Side-chain edits in a nanobody against an iron-sulfur cluster assembly accessory protein

The target site, on an iron-sulfur cluster assembly accessory protein from Alphaproteobacteria, poses a mixed chemical problem. Hydrophobic side chains lie among acidic and basic ones, spread over a helix, several strands and glycine-rich loops. A binder has to cover the nonpolar surface while leaving charges and backbone groups with partners or access to water. Every structure and binding outcome described here is a computational prediction, with nothing measured.

Target sequence: MTHDFSLSSGAKKRISEILSEQNKDTAEKSGVRILVDSGGCNGFQYKFSVDTTNTAEDIIIEEDGAIVIIDKISLDLLKGSELQYEDELMGAHFKIKNPNAASSCGCGNSFSLADEE

Starting nanobody sequence: QVQLVESGGGSVQAGGSLRLSCAASGSSISNYNMAWFRQAPGKGREGVAVIASRTHYADAVKGRFTISQDNAKNTLYLQMNSLKPEDTAMYYCAAWDYLFVVDSDDGELQPQYWGQGTQVTVSS

In silico complex, binder last:
Amino acid sequence: MTHDFSLSSGAKKRISEILSEQNKDTAEKSGVRILVDSGGCNGFQYKFSVDTTNTAEDIIIEEDGAIVIIDKISLDLLKGSELQYEDELMGAHFKIKNPNAASSCGCGNSFSLADEE
Amino acid sequence: QVQLVESGGGSVQAGGSLRLSCAASGSSISNYNMAWFRQAPGKGREGVAVIASRTHYADAVKGRFTISQDNAKNTLYLQMNSLKPEDTAMYYCAAWDYLFVVDSDDGELQPQYWGQGTQVTVSS
Repeated sequence: MTHDFSLSSGAKKRISEILSEQNKDTAEKSGVRILVDSGGCNGFQYKFSVDTTNTAEDIIIEEDGAIVIIDKISLDLLKGSELQYEDELMGAHFKIKNPNAASSCGCGNSFSLADEE
Repeated sequence: QVQLVESGGGSVQAGGSLRLSCAASGSSISNYNMAWFRQAPGKGREGVAVIASRTHYADAVKGRFTISQDNAKNTLYLQMNSLKPEDTAMYYCAAWDYLFVVDSDDGELQPQYWGQGTQVTVSS
């Protein structure tokens, strides 16, 4: 089953590490929530958090110990995207390759849709 | 929000040592990836050392510099040994949330928080 949103092997590894640390000695499963919210310099911004709750409006992606939680509205804005993780001197962070994004404002955390204007 | 203040810079002869400190306030440094950057006059800012999921060093400083942090003191350190004139630069403490995400079109690391810097000058 595909959700038209993918995780690179680096992202899966990093997410599973983060969740392992968060879930130490607890029965509650957590996941990394990905939210595309209004705001930022280009109208939309990505927000990541660790979340232990979800609703019927959430899509859960569980692969190789990585758990990602995305609501239906955010997933529409992320169609065709790939979540990546870089782990090097100049790039120790998550990255999203989002084909729906037209541009970003230099902060790197926000985007506009190609047909939003 | 985390505020970062560097100290420990100064002048030293080649071959000497310095230890830089970056005192953090407003938030625990355990919530962040932490790094040291430097900028020599007329050059761009470059990464020196990073503590993230793993520790990374620029090739030019490997074996001479050691990055570390003390979460109890909320302080990041850079131990600089065997200093060379080429290490002369303004040194900056930097941080970004461990869940920080960038759009790939702007894919360079852009730390969210910066200190004001501390000058290191190495004379031959």

Residues are numbered sequentially along each chain, without an antibody numbering scheme. Each step edits the current lead, the best design so far, and is compared with it.

Following Asp103 to Phe and Leu109 to Ile in CDR3, the binder is predicted to bind far less tightly. In the lead, Asp103 hydrogen bonds to target Tyr46 and the backbone of Gly108, while Leu109 lies against target Met90 and His93. The variant has no reliable pose. Losing a polar group or adding a branch next to the backbone could each be responsible.

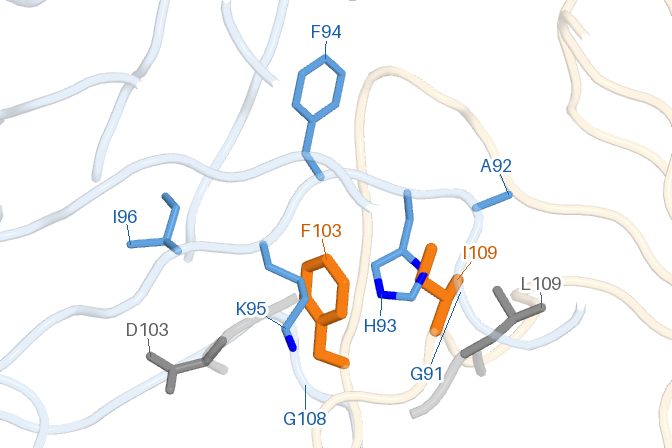
Asp103 to Phe and Leu109 to Ile, overlaid on the earlier pose near target Gly91 to Ile96 and Gly108, with old side chains gray, new ones orange and target residues blue. These views use one predicted model apiece and draw its polar contacts as dashes; the discussion ignores those that don't recur across predictions.

After Asn33 to Met in CDR1 and His56 to Ile in CDR2, the binder is expected to hold the target much more loosely. Asn33 only grazes target Ala92, but His56 hydrogen bonds to target Asp87 and rests against Asp87, Glu88 and Leu89. Isoleucine cannot supply that bond, which is a plausible cause, though the edits come together and the new pose is uncertain.

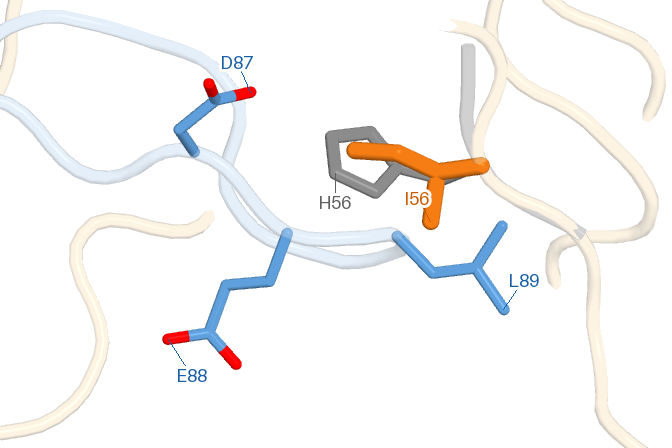
His56 to Ile, overlaid on the earlier pose beside target Asp87, Glu88 and Leu89.

Engineered into the current lead, Ser104 to Trp in CDR3 greatly loosens predicted binding. The serine pairs its backbone with target Ile96 and touches Lys97. No dependable pose emerges with tryptophan, suggesting that a bulky ring is hard to accommodate where the two backbones meet.

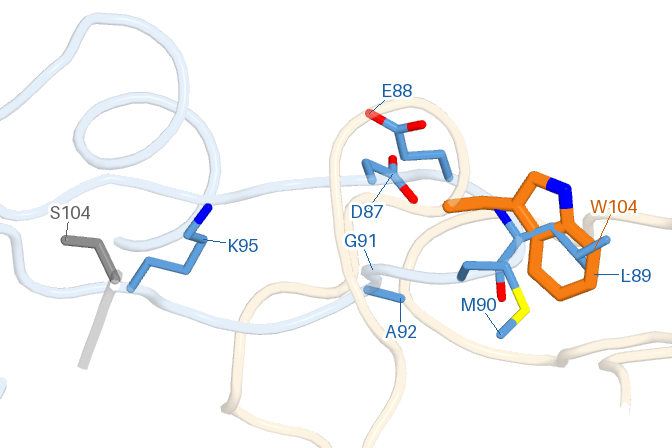
Ser104 to Trp, overlaid on the earlier pose, with target Asp87 to Ala92 and Lys95.

Following Arg54 to Ser in CDR2 and Ser104 to Glu, the binder is predicted to bind more tightly, and it becomes the current lead. Ser54 replaces the arginine's salt bridge to target Asp87 with a hydrogen bond, and binder Ser53 shifts its hydrogen bonding from target Tyr85 and Asp87 to Glu17. Glu104 keeps the contacts with target Ile96 and Lys97, whose positive charge may suit an acidic neighbor. Neither edit can be credited alone.

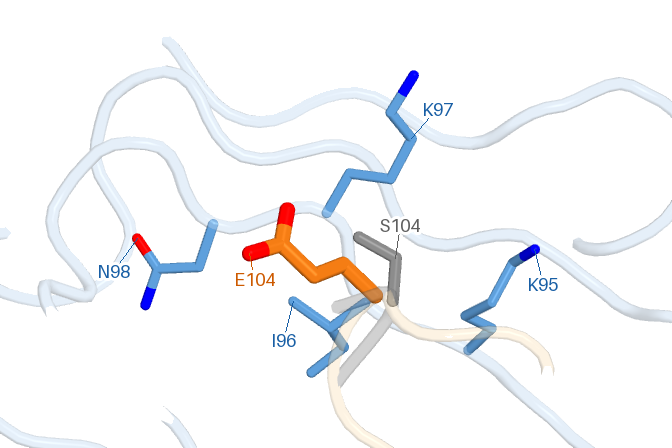
Ser104 to Glu beside target Lys95, Ile96, Lys97 and Asn98.

After Ala52 to Glu in CDR2, the modelled hold on the target is far looser. The alanine makes only glancing contact with target Tyr85 and Ala92, and the glutamate variant cannot be placed with confidence. A longer, negative side chain may be crowded here or repelled by nearby target Asp87.

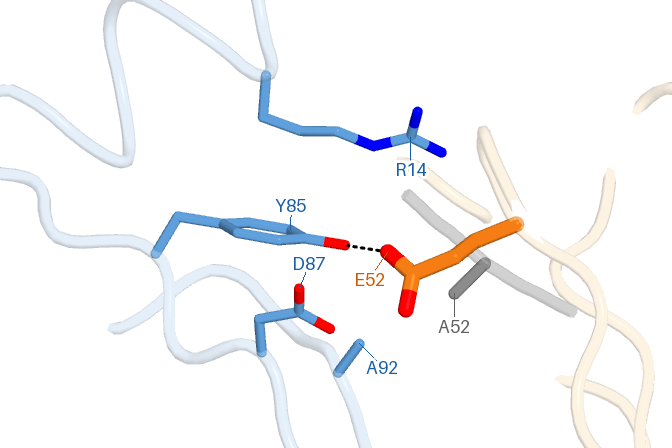
Ala52 to Glu among target Arg14, Tyr85, Asp87 and Ala92.

Introduced together into CDR3, Val101 to Tyr and Glu104 to Trp sharply weaken predicted binding. Val101 nestles against target Phe48, Phe94, Lys95 and Ile96, and Glu104 pairs with the Ile96 backbone. The variant's pose is unresolved. Tryptophan at 104 is already unfavorable alone, so this step says little about the tyrosine.

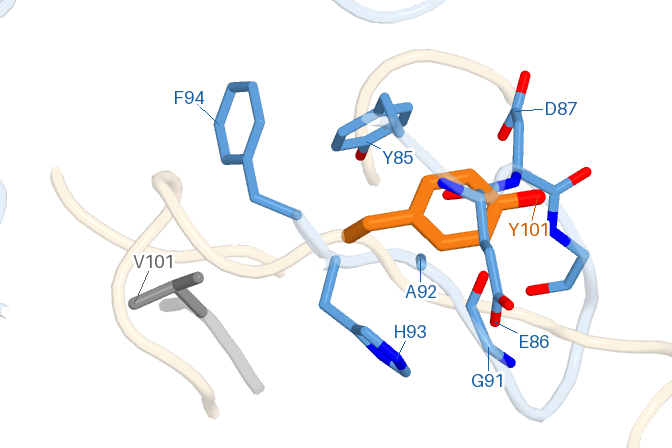
Val101 to Tyr, overlaid on the earlier pose, with target Tyr85 to Glu88 and Gly91 to Phe94.

Following Phe100 to Lys in CDR3, the binder is expected to bind about as tightly as the current lead, which stays unchanged. Both residues hydrogen bond to target Phe94 backbone to backbone, a contact that presumably depends little on the side chain.

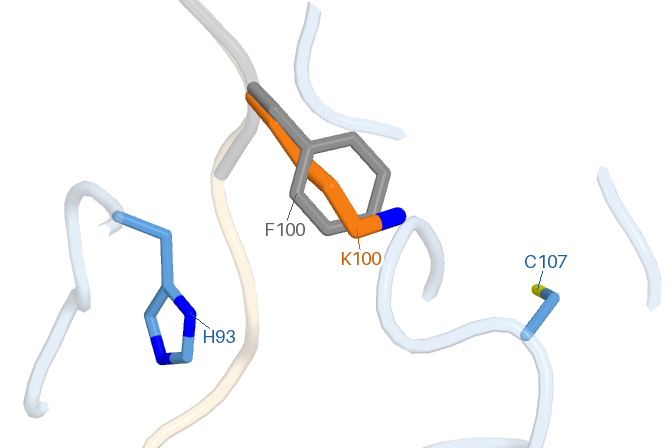
Phe100 to Lys near target His93 and Cys107.

After Ser54 to Tyr and Leu109 to Val, the binder is predicted to hold on far more loosely. Ser54 hydrogen bonds to target Asp87, and Leu109 meets target Met90 through both backbone and side chain. Tyrosine may be too large, or valine too short, but without a trustworthy pose the cause remains open.

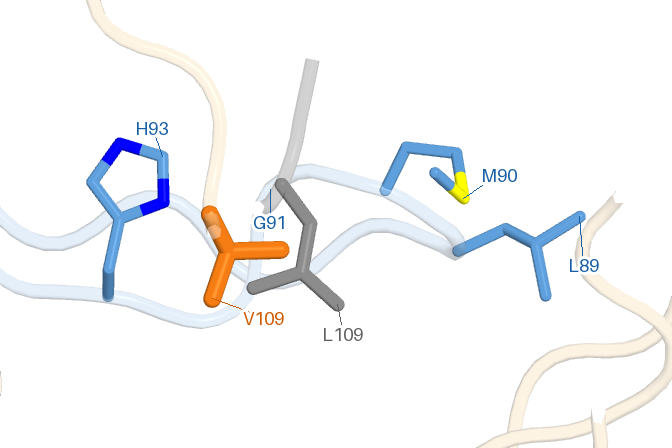
Leu109 to Val near target Leu89, Met90, Gly91 and His93.

Placed in the current lead, Leu99 to His and Leu109 to Ile greatly loosen computed binding. Leu99 in CDR3 lies against target Val32, Phe48 and Ser49, a largely nonpolar patch that may disfavor histidine. The variant again lacks a convincing pose, and the isoleucine facing target Met90 could share the blame.

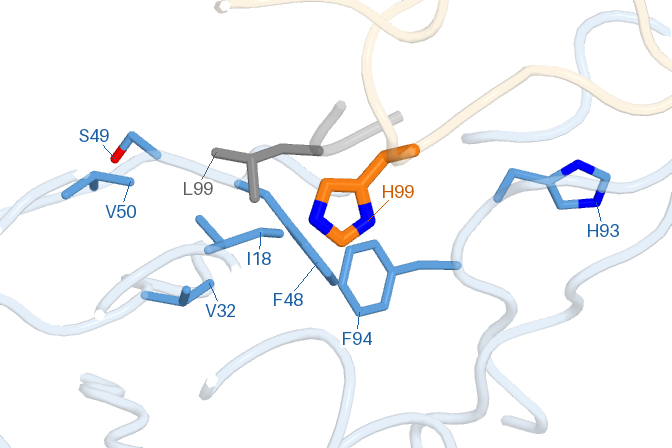
Leu99 to His, overlaid on the earlier pose among target Ile18, Val32, Phe48, Ser49, Val50, His93 and Phe94.

Following Tyr98 to Pro and Val102 to Pro in CDR3, the binder is predicted to bind less tightly. Pro98 still touches target Ile18 but lacks the tyrosine's hydrogen bond to Gln22. Pro102 gives up the valine's backbone bonds to target Phe94 and Ile96 and its packing on His93 and Lys95. The pose shifts, and binder Phe100 also loses its bond to target Phe94, although CDR1 gains hydrogen bonds to target Arg14 and Glu21. Proline has no backbone NH to donate, which probably disrupts the strand pairing.

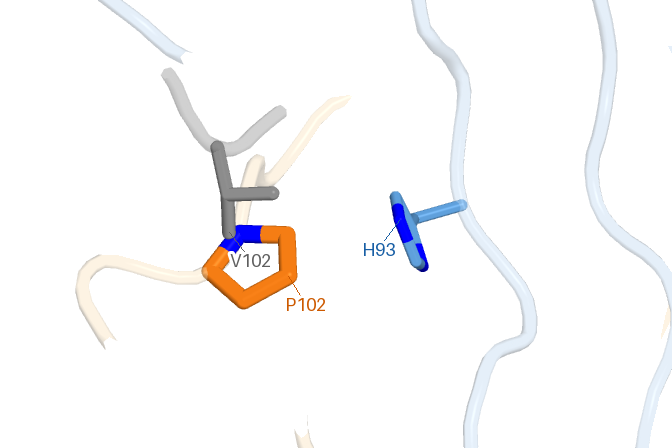
Val102 to Pro near target His93, with the earlier binder overlaid on the new pose.

After Ser53 to Asn in CDR2 and Asp106 to Asn in CDR3, the modelled hold is about as tight as before, and the lead is retained. Asn53 stays against target Arg14 and hydrogen bonds to Asp87 in place of Glu17. Where Asp106 only brushes the target, Asn106 touches target Ser103 and Ser104 and bonds to the latter's backbone. These exposed polar contacts may gain little over contact with water.

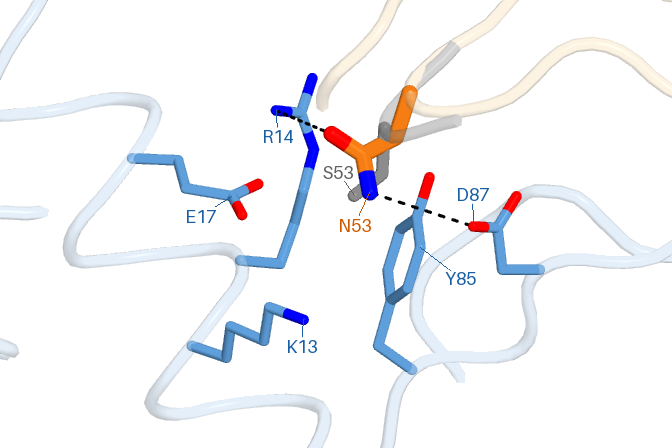
Ser53 to Asn near target Lys13, Arg14, Glu17, Tyr85 and Asp87.

Engineered into the current lead, Tyr98 to Lys tightens predicted binding and is carried forward. The lysine keeps contact with target Ile18 and exchanges the hydrogen bond to Gln22 for a salt bridge with Glu21. Binder Asn33 gains a hydrogen bond to target Arg14, and binder Leu99 now reaches Ile18. Lysine likely suits this helix because its carbon chain covers nonpolar surface while its tip meets an acid, apparently outweighing the like charge of nearby Arg14.

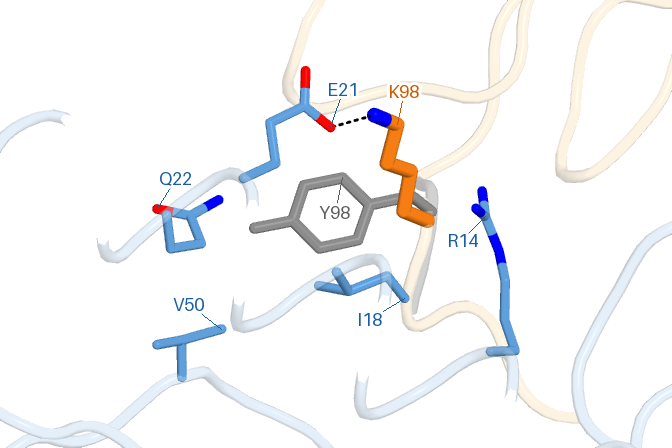
Tyr98 to Lys among target Arg14, Ile18, Glu21, Gln22 and Val50.

Following Leu99 to Tyr and Val101 to Tyr, the binder is expected to bind far less tightly. In the lead these aliphatic residues flank target Phe48, with Leu99 extending to Ile18 and Val32, and Val101 to Phe94 and Ile96. The variant has no credible pose, perhaps because one or both rings overfill the space.

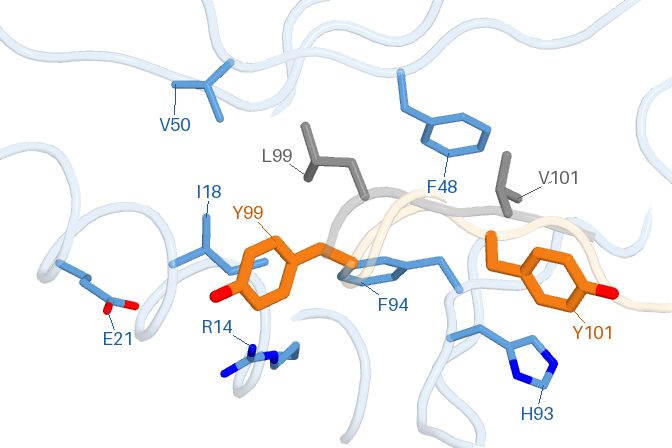
Leu99 to Tyr and Val101 to Tyr near target Arg14, Ile18, Glu21, Phe48, Val50, His93 and Phe94.

After Leu99 to Val and Val101 to Ser, the predicted grip is much looser. Val99 no longer reaches target Ile18. Ser101 hydrogen bonds to target Asn109 but loses Lys95 and Ile96, and neighboring binder Val102 loses its backbone bond to Ile96. Smaller side chains seem to leave the hydrophobic patch underfilled and loosen the adjoining backbone pairing.

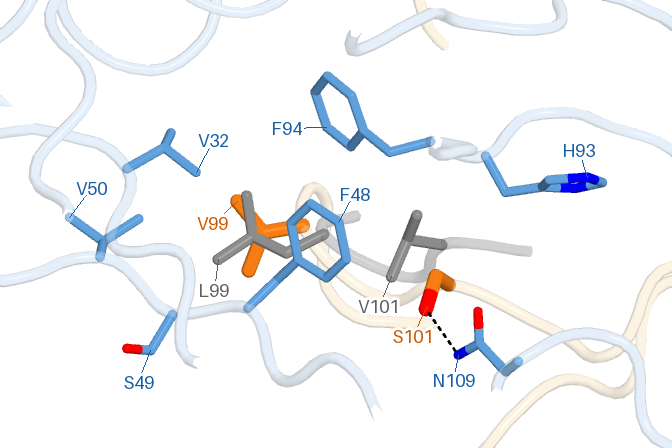
Leu99 to Val and Val101 to Ser near target Val32, Phe48, Ser49, Val50, His93, Phe94 and Asn109.

Built into the current lead, Phe100 to Lys and Asp106 to Tyr tighten computed binding, and both are kept. Lys100 retains the backbone bond to target Phe94 but drops the packing on His93 that Phe100 has in this lead. Tyr106 leaves the aspartate's partner, target Ser104, and lies against His93, Cys107 and Gly108, while binder Asp103 picks up a hydrogen bond to that serine. Since Lys100 alone is neutral in an earlier lead, the broad tyrosine ring is the likelier source of the gain, though it is not tested alone.

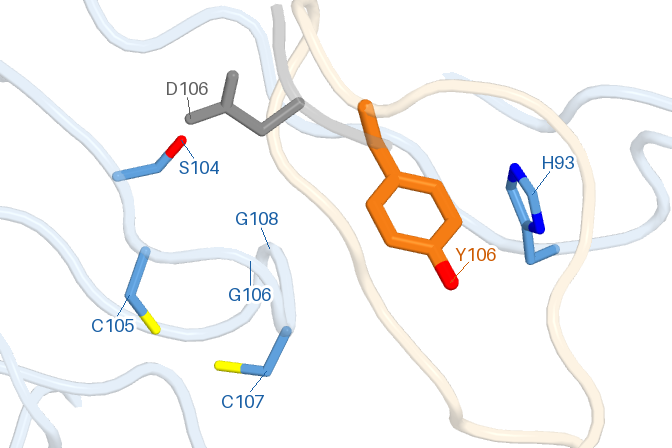
Asp106 to Tyr beside target His93 and the loop from Ser104 to Gly108.

Following Ser53 to Ala, the binder is predicted to bind about as tightly as the current lead, which keeps its serine. Alanine still touches target Arg14 and Tyr85 but cannot hydrogen bond to Glu17, so that bond appears to contribute little.

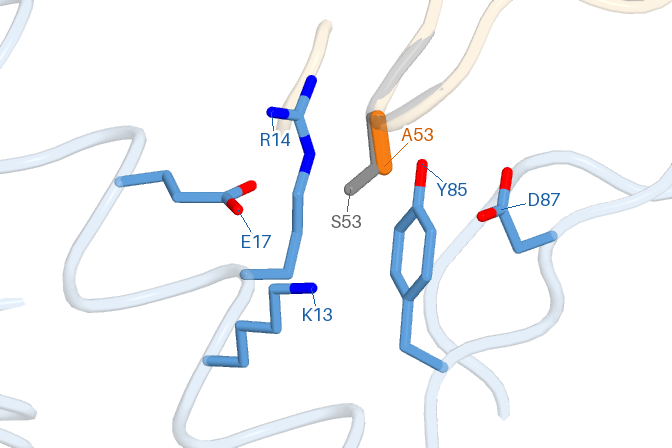
Ser53 to Ala near target Lys13, Arg14, Glu17, Tyr85 and Asp87.

After Leu99 to Tyr and Glu104 to Asp, the binder is expected to hold the target far more loosely. Tyr99 stays on target Phe48 and Ser49 but trades Ile18 and Val32 for Val50. In this lead Glu104 forms a salt bridge with target Lys97, whereas the shorter Asp104 pairs with Lys95 and loses the backbone bond to Ile96. Either displacement could account for the decline.

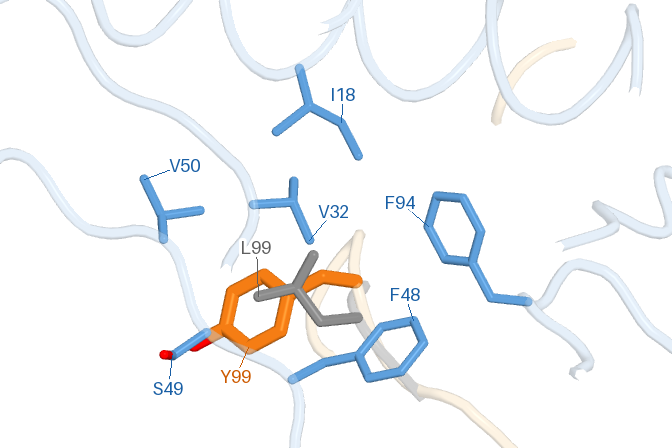
Leu99 to Tyr among target Ile18, Val32, Phe48, Ser49, Val50 and Phe94.

Engineered into the current lead, Ser53 to Ala and Gly107 to Asp in CDR3 preserve predicted binding and are not adopted. Ala53 again lacks the bond to target Glu17. Glycine makes no steady contact, and Asp107 only skims target Met90 and Lys95. Binder Tyr106 gains a backbone hydrogen bond to target Lys95, while binder Phe37 and Glu108 lose contact with Met90, changes that may offset each other.

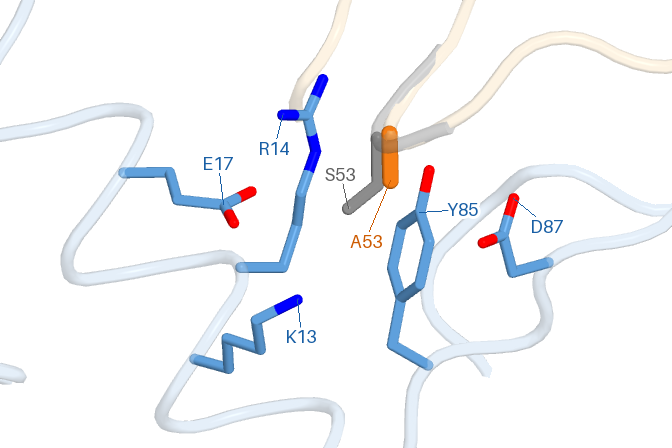
Ser53 to Ala with target Lys13, Arg14, Glu17, Tyr85 and Asp87.

The best design overall carries Arg54 to Ser, Tyr98 to Lys, Phe100 to Lys, Ser104 to Glu and Asp106 to Tyr. It is predicted to bind far more tightly than the starting nanobody, with a confidently modelled interface.

Final nanobody sequence: QVQLVESGGGSVQAGGSLRLSCAASGSSISNYNMAWFRQAPGKGREGVAVIASSTHYADAVKGRFTISQDNAKNTLYLQMNSLKPEDTAMYYCAAWDKLKVVDEDYGELQPQYWGQGTQVTVSS

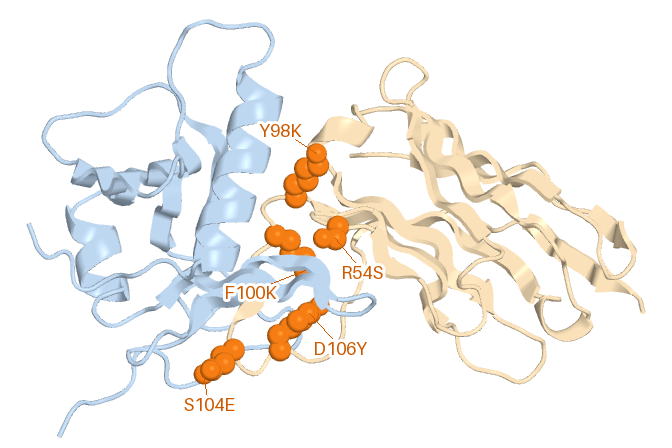
The whole final complex, with the target pale blue, the binder pale orange and side chains that differ from the start as orange spheres.

The predictions favor a CDR3 that pairs its backbone with target Phe94 and Ile96 through binder positions 100, 102 and 104, with Leu99 and Val101 filling the hydrophobic patch around target Phe48. Around this core they favor lysine at binder position 98 facing target Glu21, glutamate at 104 beside target Lys97, and probably an aromatic ring at 106 against target His93 and Cys107. Binder His56 and Ser54 provide hydrogen bonds to target Asp87, and binder Leu109 covers target Met90. Position 53 tolerates small side chains, and position 100 accepts either phenylalanine or lysine.

The clearest things to avoid are tryptophan at binder position 104 and glutamate at 52, each of which greatly weakens predicted binding alone. Proline in the paired strand and replacement of His56, Leu99, Val101, Asp103 or Leu109 also look unfavorable, although that evidence comes only from paired edits.